The target is the molybdopterin synthase sulfur carrier subunit from Chloroflexota.

Target sequence: MCYTRRMKIYIRYFASLREITGRGEETLDVPEETSIATARTELIARYPGLQPIMQRCISAVNRHYVDAETLLQDGDELVFIPPMGGGVLREDRG

Starting antibody Fv, numbered sequentially along each chain: VH: QVQLVQSGAEVKKPGSSVKVSCKASGRMFAYFEISWVRQAPGQGLEWMGRIIYIDGNTNYAQKFQGRVTITADKSTSTAYMELSSLRSEDTAVYYCAHTPLFFRDDYFETYWGQGTTVTVSS VL: QSVLTQPPSASGTPGQRVTISCSGSSSNIGSHKVNWYQQLPGTAPKLLIYDNNRRPRGVPDRFSGSKSGTSASLAISGLQSEDEADYYCAADDSSLNSDVFGGGIKLTVL

This is the structural model for those sequences.
């Protein structure tokens, strides 16, 4: 395996994701050029209970909605936003 | 686009409790943080606590832990802050503030209620 | 006593550039984004700067923010009489597990 530089990504968990992981946040140590899709796979490996809901989450990096192919950068805050559960009254139309 | 309307001014006796409401009229964001911030006469802003609207998780400043309770009623788009064991030092204007957790493009804003004056006196 | 330190007051004349400082620590400004709020007399606060240096819609580009290490700054260029207000810095604080405000700075326009 080639040596790859690593970076830290900050994860926040809301709603059912917080329930499944048992925490509101954590740090993920990943190789540089890790995509959101790759980070999702690693989190599911760590918390298998995430798999059913994670496929339906949308992603945000540093509070901006982004797609799953987006590459992460050191220090990014990554959030997976579960679909409409938990009594949301209206959606953003930003 | 979002207007926040808080309940009216209150005069309370020491040792009692107050419950201030903050109702959103118009469109609300799907994921937002609702914070309560107070300001005593002639003083600066003081953060009291917050609730994450979607899952009800709260966080309180240590100074208010045990005396403050923040709740949200999703069916009425209303957040509440209840402060117990009131003292004269709790005389202040109490503000609610709504901040979206996520946004599209660079459109970001914090919405503030008009403030609720709570006076604690004998 | 505020966790974030701001001078109690500052002043300038119309057209000048003024810089307002905010000092914190590694648990707040050093690790988290800084917001700035403007409070005109008798009104609720208004978001002026978010995420260290970004402006919400409607905030003129003469307001700018920056952060270096554990300190943050708000710069106001082309100072106008309507900029006379109180200004607060704010950030999350990991050690207190809460948000924190600066003590506020009263800006006077002479």
């Amino acid at each position: 395996m080639c040596y790859t530089r690593r970076m830290k990504i900050y994860i926040r968990y809301f709603a059912s994701l917080r329930e499944i992981t048992g925490r509101g946040e954590e740090t993920l140590d990943v190789p540089e050029e890790t995509s959101i899709a790759t980070a999702r796979t690693e989190l599911i490996a760590r918390y298998p209970g995430l798999q059913p809901i994670m496929q339906r989450c949308i992603s945000a990096v540093n509070r901006h909605y982004v797609d799953a192919e987006t590459l992460l950068q050191d220090g990014d805050e990554l959030v997976f936003i579960p679909p409409m559960g938990g009594g949301v009254l209206r959606e953003d139309r930003g | 686009q979002v207007q926040l309307v808080q309940s009216g001014a209150e005069v309370k006796k020491p040792g009692s409790s107050v419950k201030v409401s903050c109702k959103a009229s118009g469109r609300m964001f799907a994921y937002f943080e609702i914070s309560w911030v107070r300001q005593a006469p002639g003083q600066g802003l003081e953060w009291m606590g917050r609730i994450i609207y979607i899952d009800g998780n709260t966080n309180y400043a240590q100074k208010f832990q045990g005396r403050v309770t923040i709740t949200a009623d999703k069916s009425t788009s209303t957040a509440y802050m209840e402060l117990s064991s009131l003292r004269s030092e709790d005389t202040a204007v109490y503000y609610c503030a709504h901040t979206p957790l996520f946004f599209r493009d660079d459109y970001f804003e914090t919405y503030w209620g008009q403030g609720t004056t709570v006076t604690v006196s004998s | 006593q505020s966790v974030l330190t701001q001078p109690p007051s500052a002043s300038g004349t119309p057209g000048q550039r003024v810089t307002i400082s905010c000092s914190g620590s590694s648990s707040n400004i050093g690790s988290h984004k800084v917001n700035w709020y403007q409070q005109l007399p008798g009104t609720a606060p208004k978001l002026l700067i978010y995420d260290n240096n970004r402006r919400p819609r409607g905030v003129p580009d003469r307001f700018s923010g920056s952060k270096s290490g554990t300190s943050a700054s708000l710069a106001i260029s082309g100072l106008q009489s309507e900029d006379e207000a109180d200004y607060y810095c704010a950030a999350d604080d990991s050690s207190l597990n809460s948000d924190v405000f600066g003590g506020g700075i009263k800006l006077t326009v002479l």

All structures and binding outcomes described here are computed predictions, not measurements.

Trial 1 changes Y to F at position 53 and D to T at position 55 of VH, both in CDR-H2. In the starting design, our first baseline, Y53 has no stable partner and D55 only grazes target F14 and R18. Predicted binding is reduced, and the variant cannot be placed reliably on the target. Losing a carboxylate near R18 may matter, but the two changes are not tested separately.

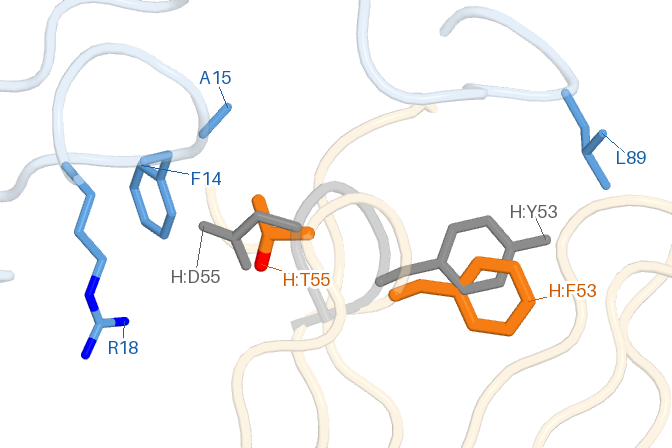
VH Y to F at 53 and D to T at 55, overlaid on the baseline pose, with old side chains gray, new ones orange and target F14, A15, R18 and L89 blue. Only one of the repeated predictions is pictured each time, with dashes for its possible hydrogen bonds; the description keeps to bonds found in a majority of the models.

Trial 2 changes F to Y at VH position 29, a CDR-H1 residue with no persistent target contact. Predicted binding is essentially unchanged. The pose shifts, but the tyrosine finds no partner either, so its hydroxyl seems to add little. The baseline keeps F29.

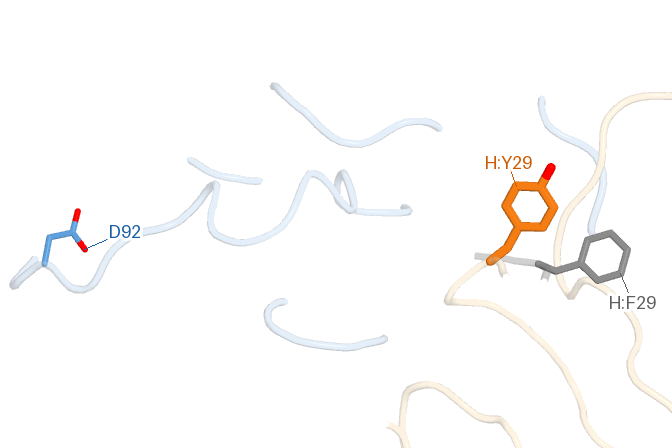
VH F to Y at 29, shown with target D92.

Trial 3 makes three VH changes: F to H at position 29, L to D at 101 and Y to L at 107. F29 is not engaged, while in CDR-H3, L101 rests on target F14 and Y107 brushes target G94. The predicted effect is negative, with no dependable pose. A charge against the F14 ring is a plausible cause, though the other changes may contribute.

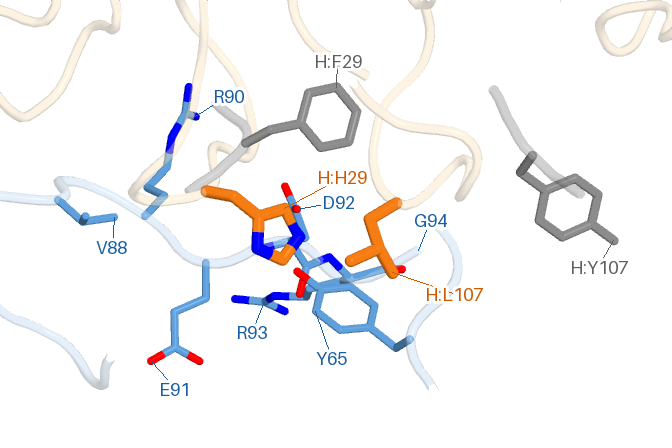
VH F to H at 29 and Y to L at 107, overlaid on the baseline pose with target Y65, V88 and R90 through G94.

Trial 4 changes Y to Q at VH position 31, where the tyrosine lies against target I81. This is expected to hurt. No convincing complex emerges, perhaps because a flexible amide covers the isoleucine less well than a broad ring does.

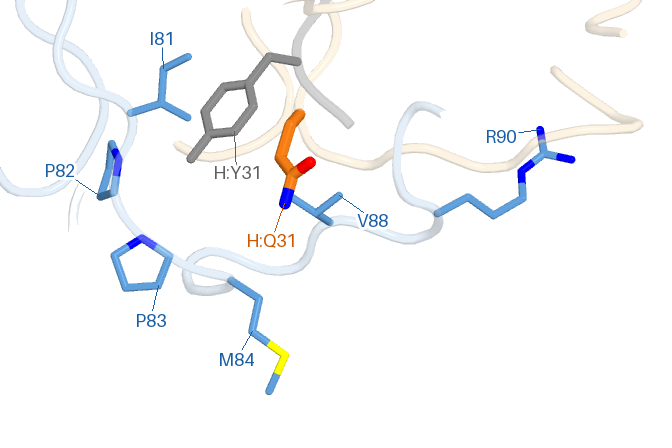
VH Y to Q at 31, superposed on the baseline near target I81, P82, P83 and M84.

Trial 5 pairs L to A at position 101 with F to E at position 108 in VH. L101 contacts target F14, and F108 leans on target R63. Predicted binding is reduced and the pose becomes uncertain. Glutamate could in principle pair with the arginine, but both changes remove nonpolar surface, which may be worth more here.

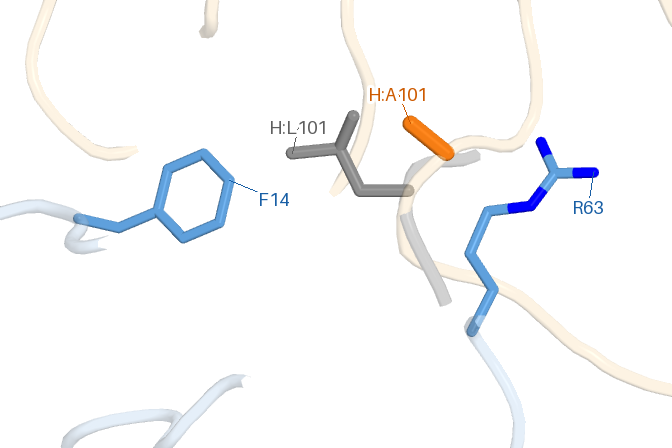
VH L to A at 101, overlaid on the baseline pose with target F14 and R63.

Trial 6 changes F to Q at position 29 and F to M at position 102 of VH. F29 has no lasting contact, whereas F102 nestles among target F14, A60, R63, Y65, V79 and I81. Together the changes are expected to hurt, and the Fv has no well-defined placement. Methionine is hydrophobic but may fill this pocket less well than a rigid, flat ring; a cost from Q29 cannot be excluded.

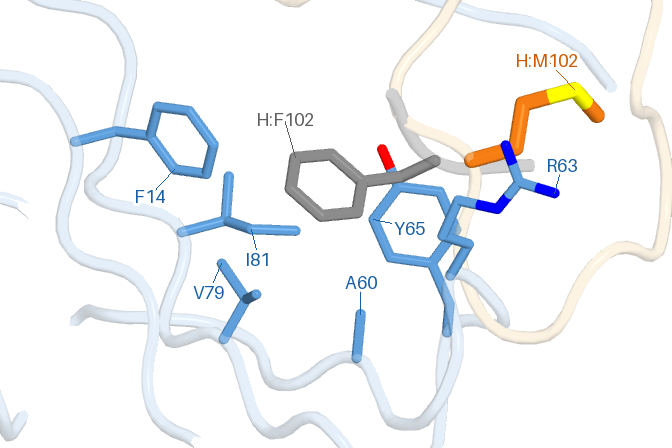
VH F to M at 102, superposed on the baseline among target F14, A60, R63, Y65, V79 and I81.

Trial 7 changes Y to K at VH position 31, replacing the ring that sits on target I81. The predicted effect is negative, and no reliable contacts can be assigned. With both lysine and glutamine falling short, the likely preference is for aromatic bulk over a flexible chain with a polar tip.

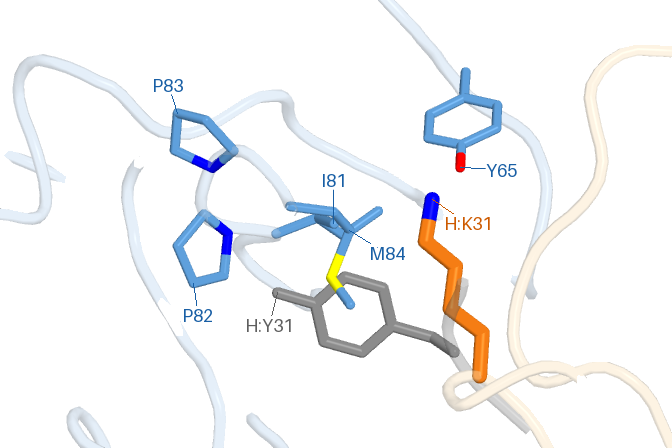
VH Y to K at 31, shown with target Y65 and I81 through M84.

Trial 8 combines R to W at position 50, F to D at 102 and D to S at 106, all in VH. R50 sits near the similarly charged target R12, F102 fills its pocket, and D106 has no regular partner. Predicted binding is reduced, without a trustworthy pose. Putting a carboxylate into a largely hydrophobic pocket probably outweighs any relief of repulsion, although none of these changes is isolated.

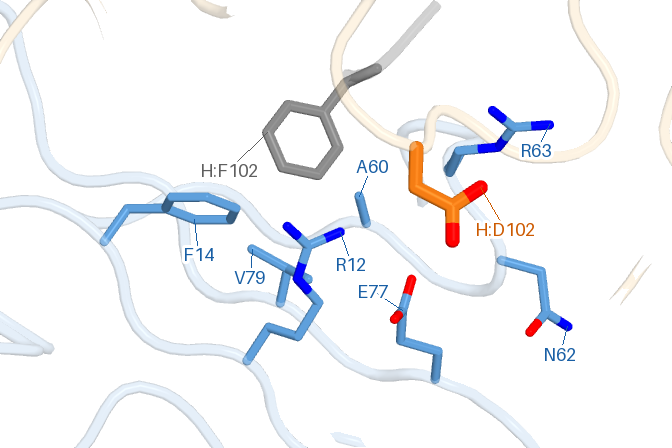
VH F to D at 102, overlaid on the baseline pose with target residues including F14, A60, R63 and V79.

Trial 9 changes F to Y at VH position 103. The phenylalanine lies against target R63 and H64, and its backbone hydrogen-bonds to that of R63. Predicted binding is improved, and this variant becomes the baseline. In a shifted pose, Y103 keeps those contacts and adds a main-chain hydrogen bond with target Y65. Because that bond joins backbone atoms, the hydroxyl presumably acts indirectly, perhaps by changing how the loop settles.

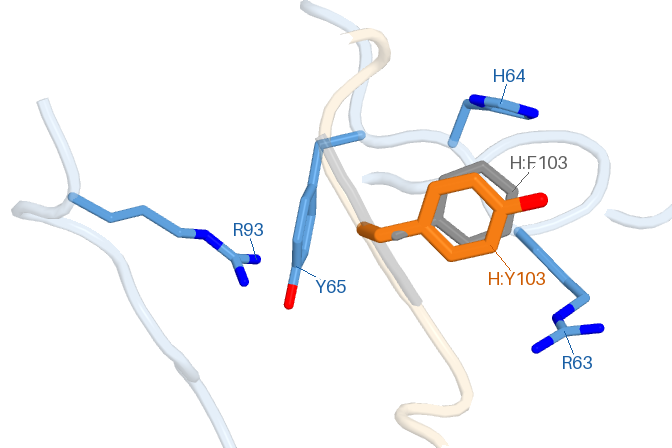
VH F to Y at 103, shown with target R63, H64, Y65 and R93.

Trial 10 changes R to Y at position 27, F to V at 29 and Y to D at 107 in VH. In the current baseline all three meet the target's C-terminal tail: R27 skims D92, F29 contacts R90 and Y107 contacts R93. The combination is expected to help and is carried forward. The pose moves, Y27 settles against target V88 and L89, and neither V29 nor D107 holds a contact. The new hydrophobic packing could explain the gain, but the credit belongs to the set.

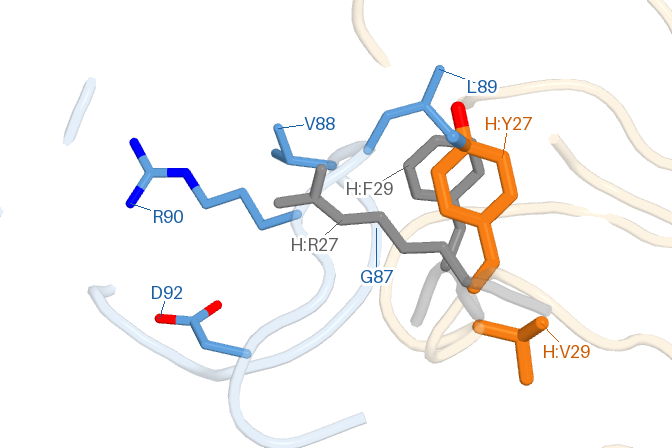
VH R to Y at 27 and F to V at 29, shown with target G87 through R90 and D92.

Trial 11 changes R to M at VH position 104, which lies along target Y65. Here the predicted effect is negative. Methionine still reaches Y65, but contacts disappear elsewhere: VH Y31 with target F14, VH I54 with target M84, and the salt bridge from VH D55 to target R12. The arginine may therefore support the wider arrangement, and it stays.

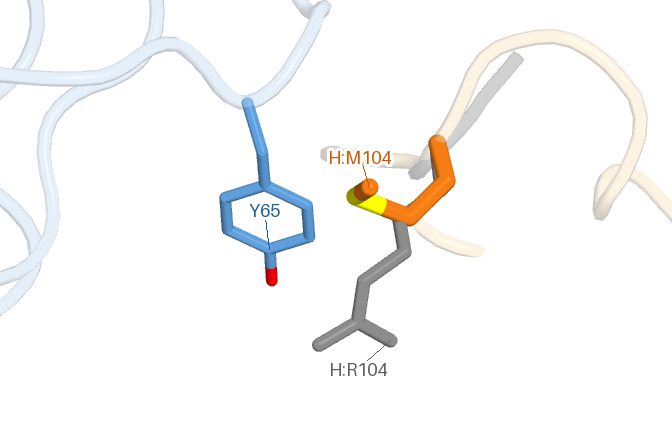
VH R to M at 104, shown with target Y65.

Trial 12 changes F to Y at VH position 32, which makes no consistent contact with the target. The change is expected to hurt. The pose shifts and Y32 is equally unengaged, so the contacts do not explain the result.

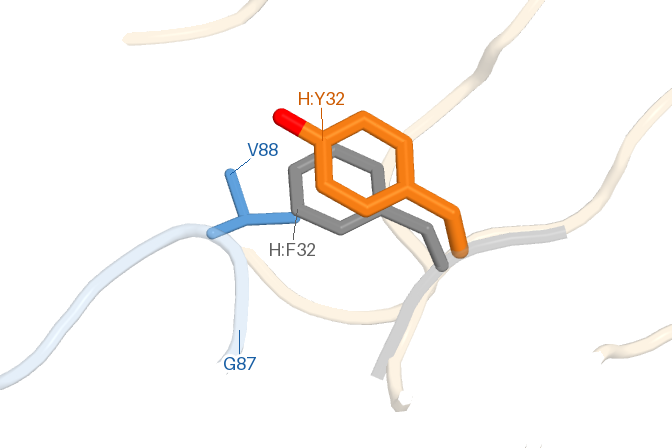
VH F to Y at 32, shown with target G87 and V88.

Trial 13 changes Y to A at position 31, I to W at 54 and F to S at 102 in VH. On the target, Y31 now covers F14 and I81, I54 touches F14 and M84, and F102 occupies its usual pocket. Predicted binding is greatly reduced, and no credible pose remains. Stripping two rings from the same hydrophobic patch is the likeliest cause, and the bulky tryptophan may also fit poorly.

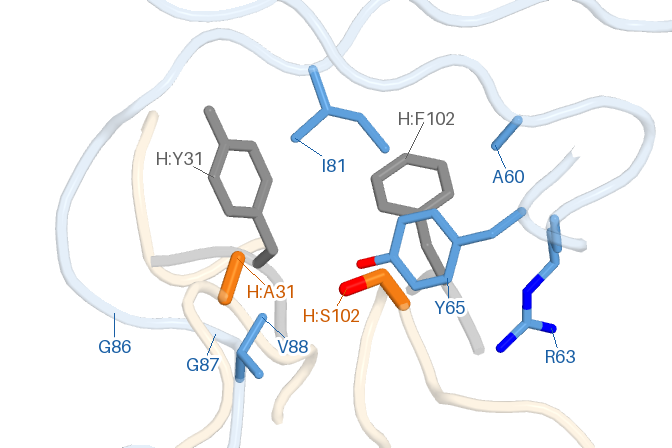
VH Y to A at 31 and F to S at 102, superposed on the baseline with target residues including A60, R63, Y65 and I81.

Trial 14 changes N to D at VH position 57, where the asparagine only just reaches target R12. The predicted effect is positive, and D57 joins the baseline. It forms a salt bridge with R12. Aspartate is nearly the same size and shape as asparagine, so charge complementarity is the natural explanation.

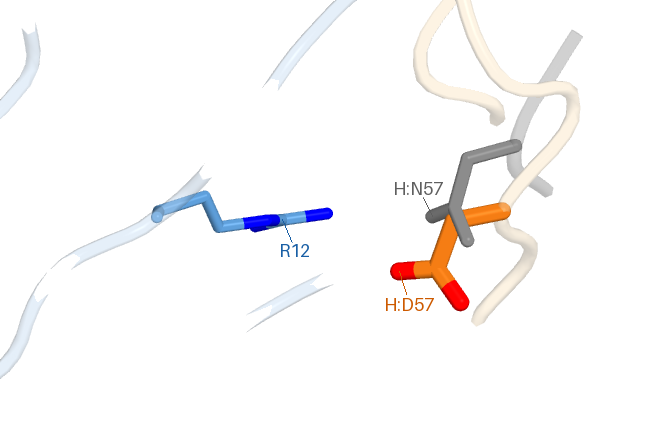
VH N to D at 57, shown with target R12.

Trial 15 changes V to F at position 29, restoring the starting residue, and D to T at position 105 of VH. V29 has no settled partner, and D105 lightly touches target H64. Predicted binding is improved, and both changes are kept. F29 remains unengaged and T105 still only grazes H64, while the pose shifts and packing is lost between VH L101 and target F14 and between VH R104 and target Y65. These contacts do not account for the gain, and neither change can be credited alone.

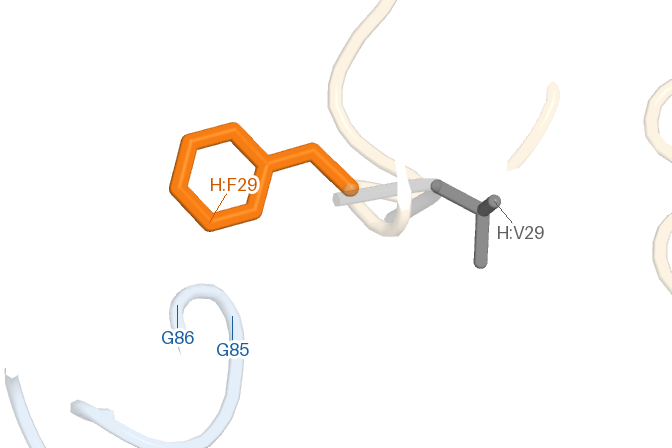
VH V to F at 29, shown with target G85 and G86.

The best design overall is the one from trial 15: VH: QVQLVQSGAEVKKPGSSVKVSCKASGYMFAYFEISWVRQAPGQGLEWMGRIIYIDGDTNYAQKFQGRVTITADKSTSTAYMELSSLRSEDTAVYYCAHTPLFYRTDDFETYWGQGTTVTVSS VL: QSVLTQPPSASGTPGQRVTISCSGSSSNIGSHKVNWYQQLPGTAPKLLIYDNNRRPRGVPDRFSGSKSGTSASLAISGLQSEDEADYYCAADDSSLNSDVFGGGIKLTVL

Its predicted binding is greatly improved over the start, and its interface is modelled with confidence. All the net changes are in VH: R to Y at position 27, N to D at 57, F to Y at 103, D to T at 105 and Y to D at 107.

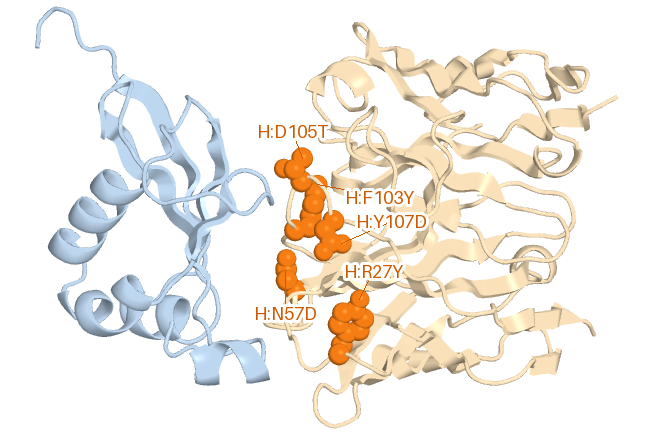
The whole final complex, with the target pale blue, the binder pale orange and side chains that differ from the start as orange spheres.

The predictions favor a binder that covers the target's hydrophobic patch with aromatic rings. VH F102 sits at the center, among target F14, A60, R63, Y65, V79 and I81, although it is only ever replaced alongside other changes. VH Y31 covers F14 and I81, where it is preferred to glutamine or lysine, and VH I54 adds aliphatic packing on F14.

Beside that patch, the modelled CDR-H3 holds the target through its main chain. VH P100 and L101 hydrogen-bond to target R63, and VH Y103, favored over phenylalanine, pairs with the backbone of target R63 and Y65. VL D51 adds a hydrogen bond to target H64. In CDR-H2, acidic side chains suit the target's arginines, with VH D55 bridging to R12 and R18 and VH D57 to R12. VH Y27, T105 and D107 are favored only as parts of combinations.

The predictions argue against small or flexible replacements for the rings at VH 31 and 102, methionine for VH R104 and tyrosine for VH F32. Every combination that places an acid at VH 101, 102 or 108 is also expected to hurt, so those positions are best kept hydrophobic, with negative charge facing target R12 and R18.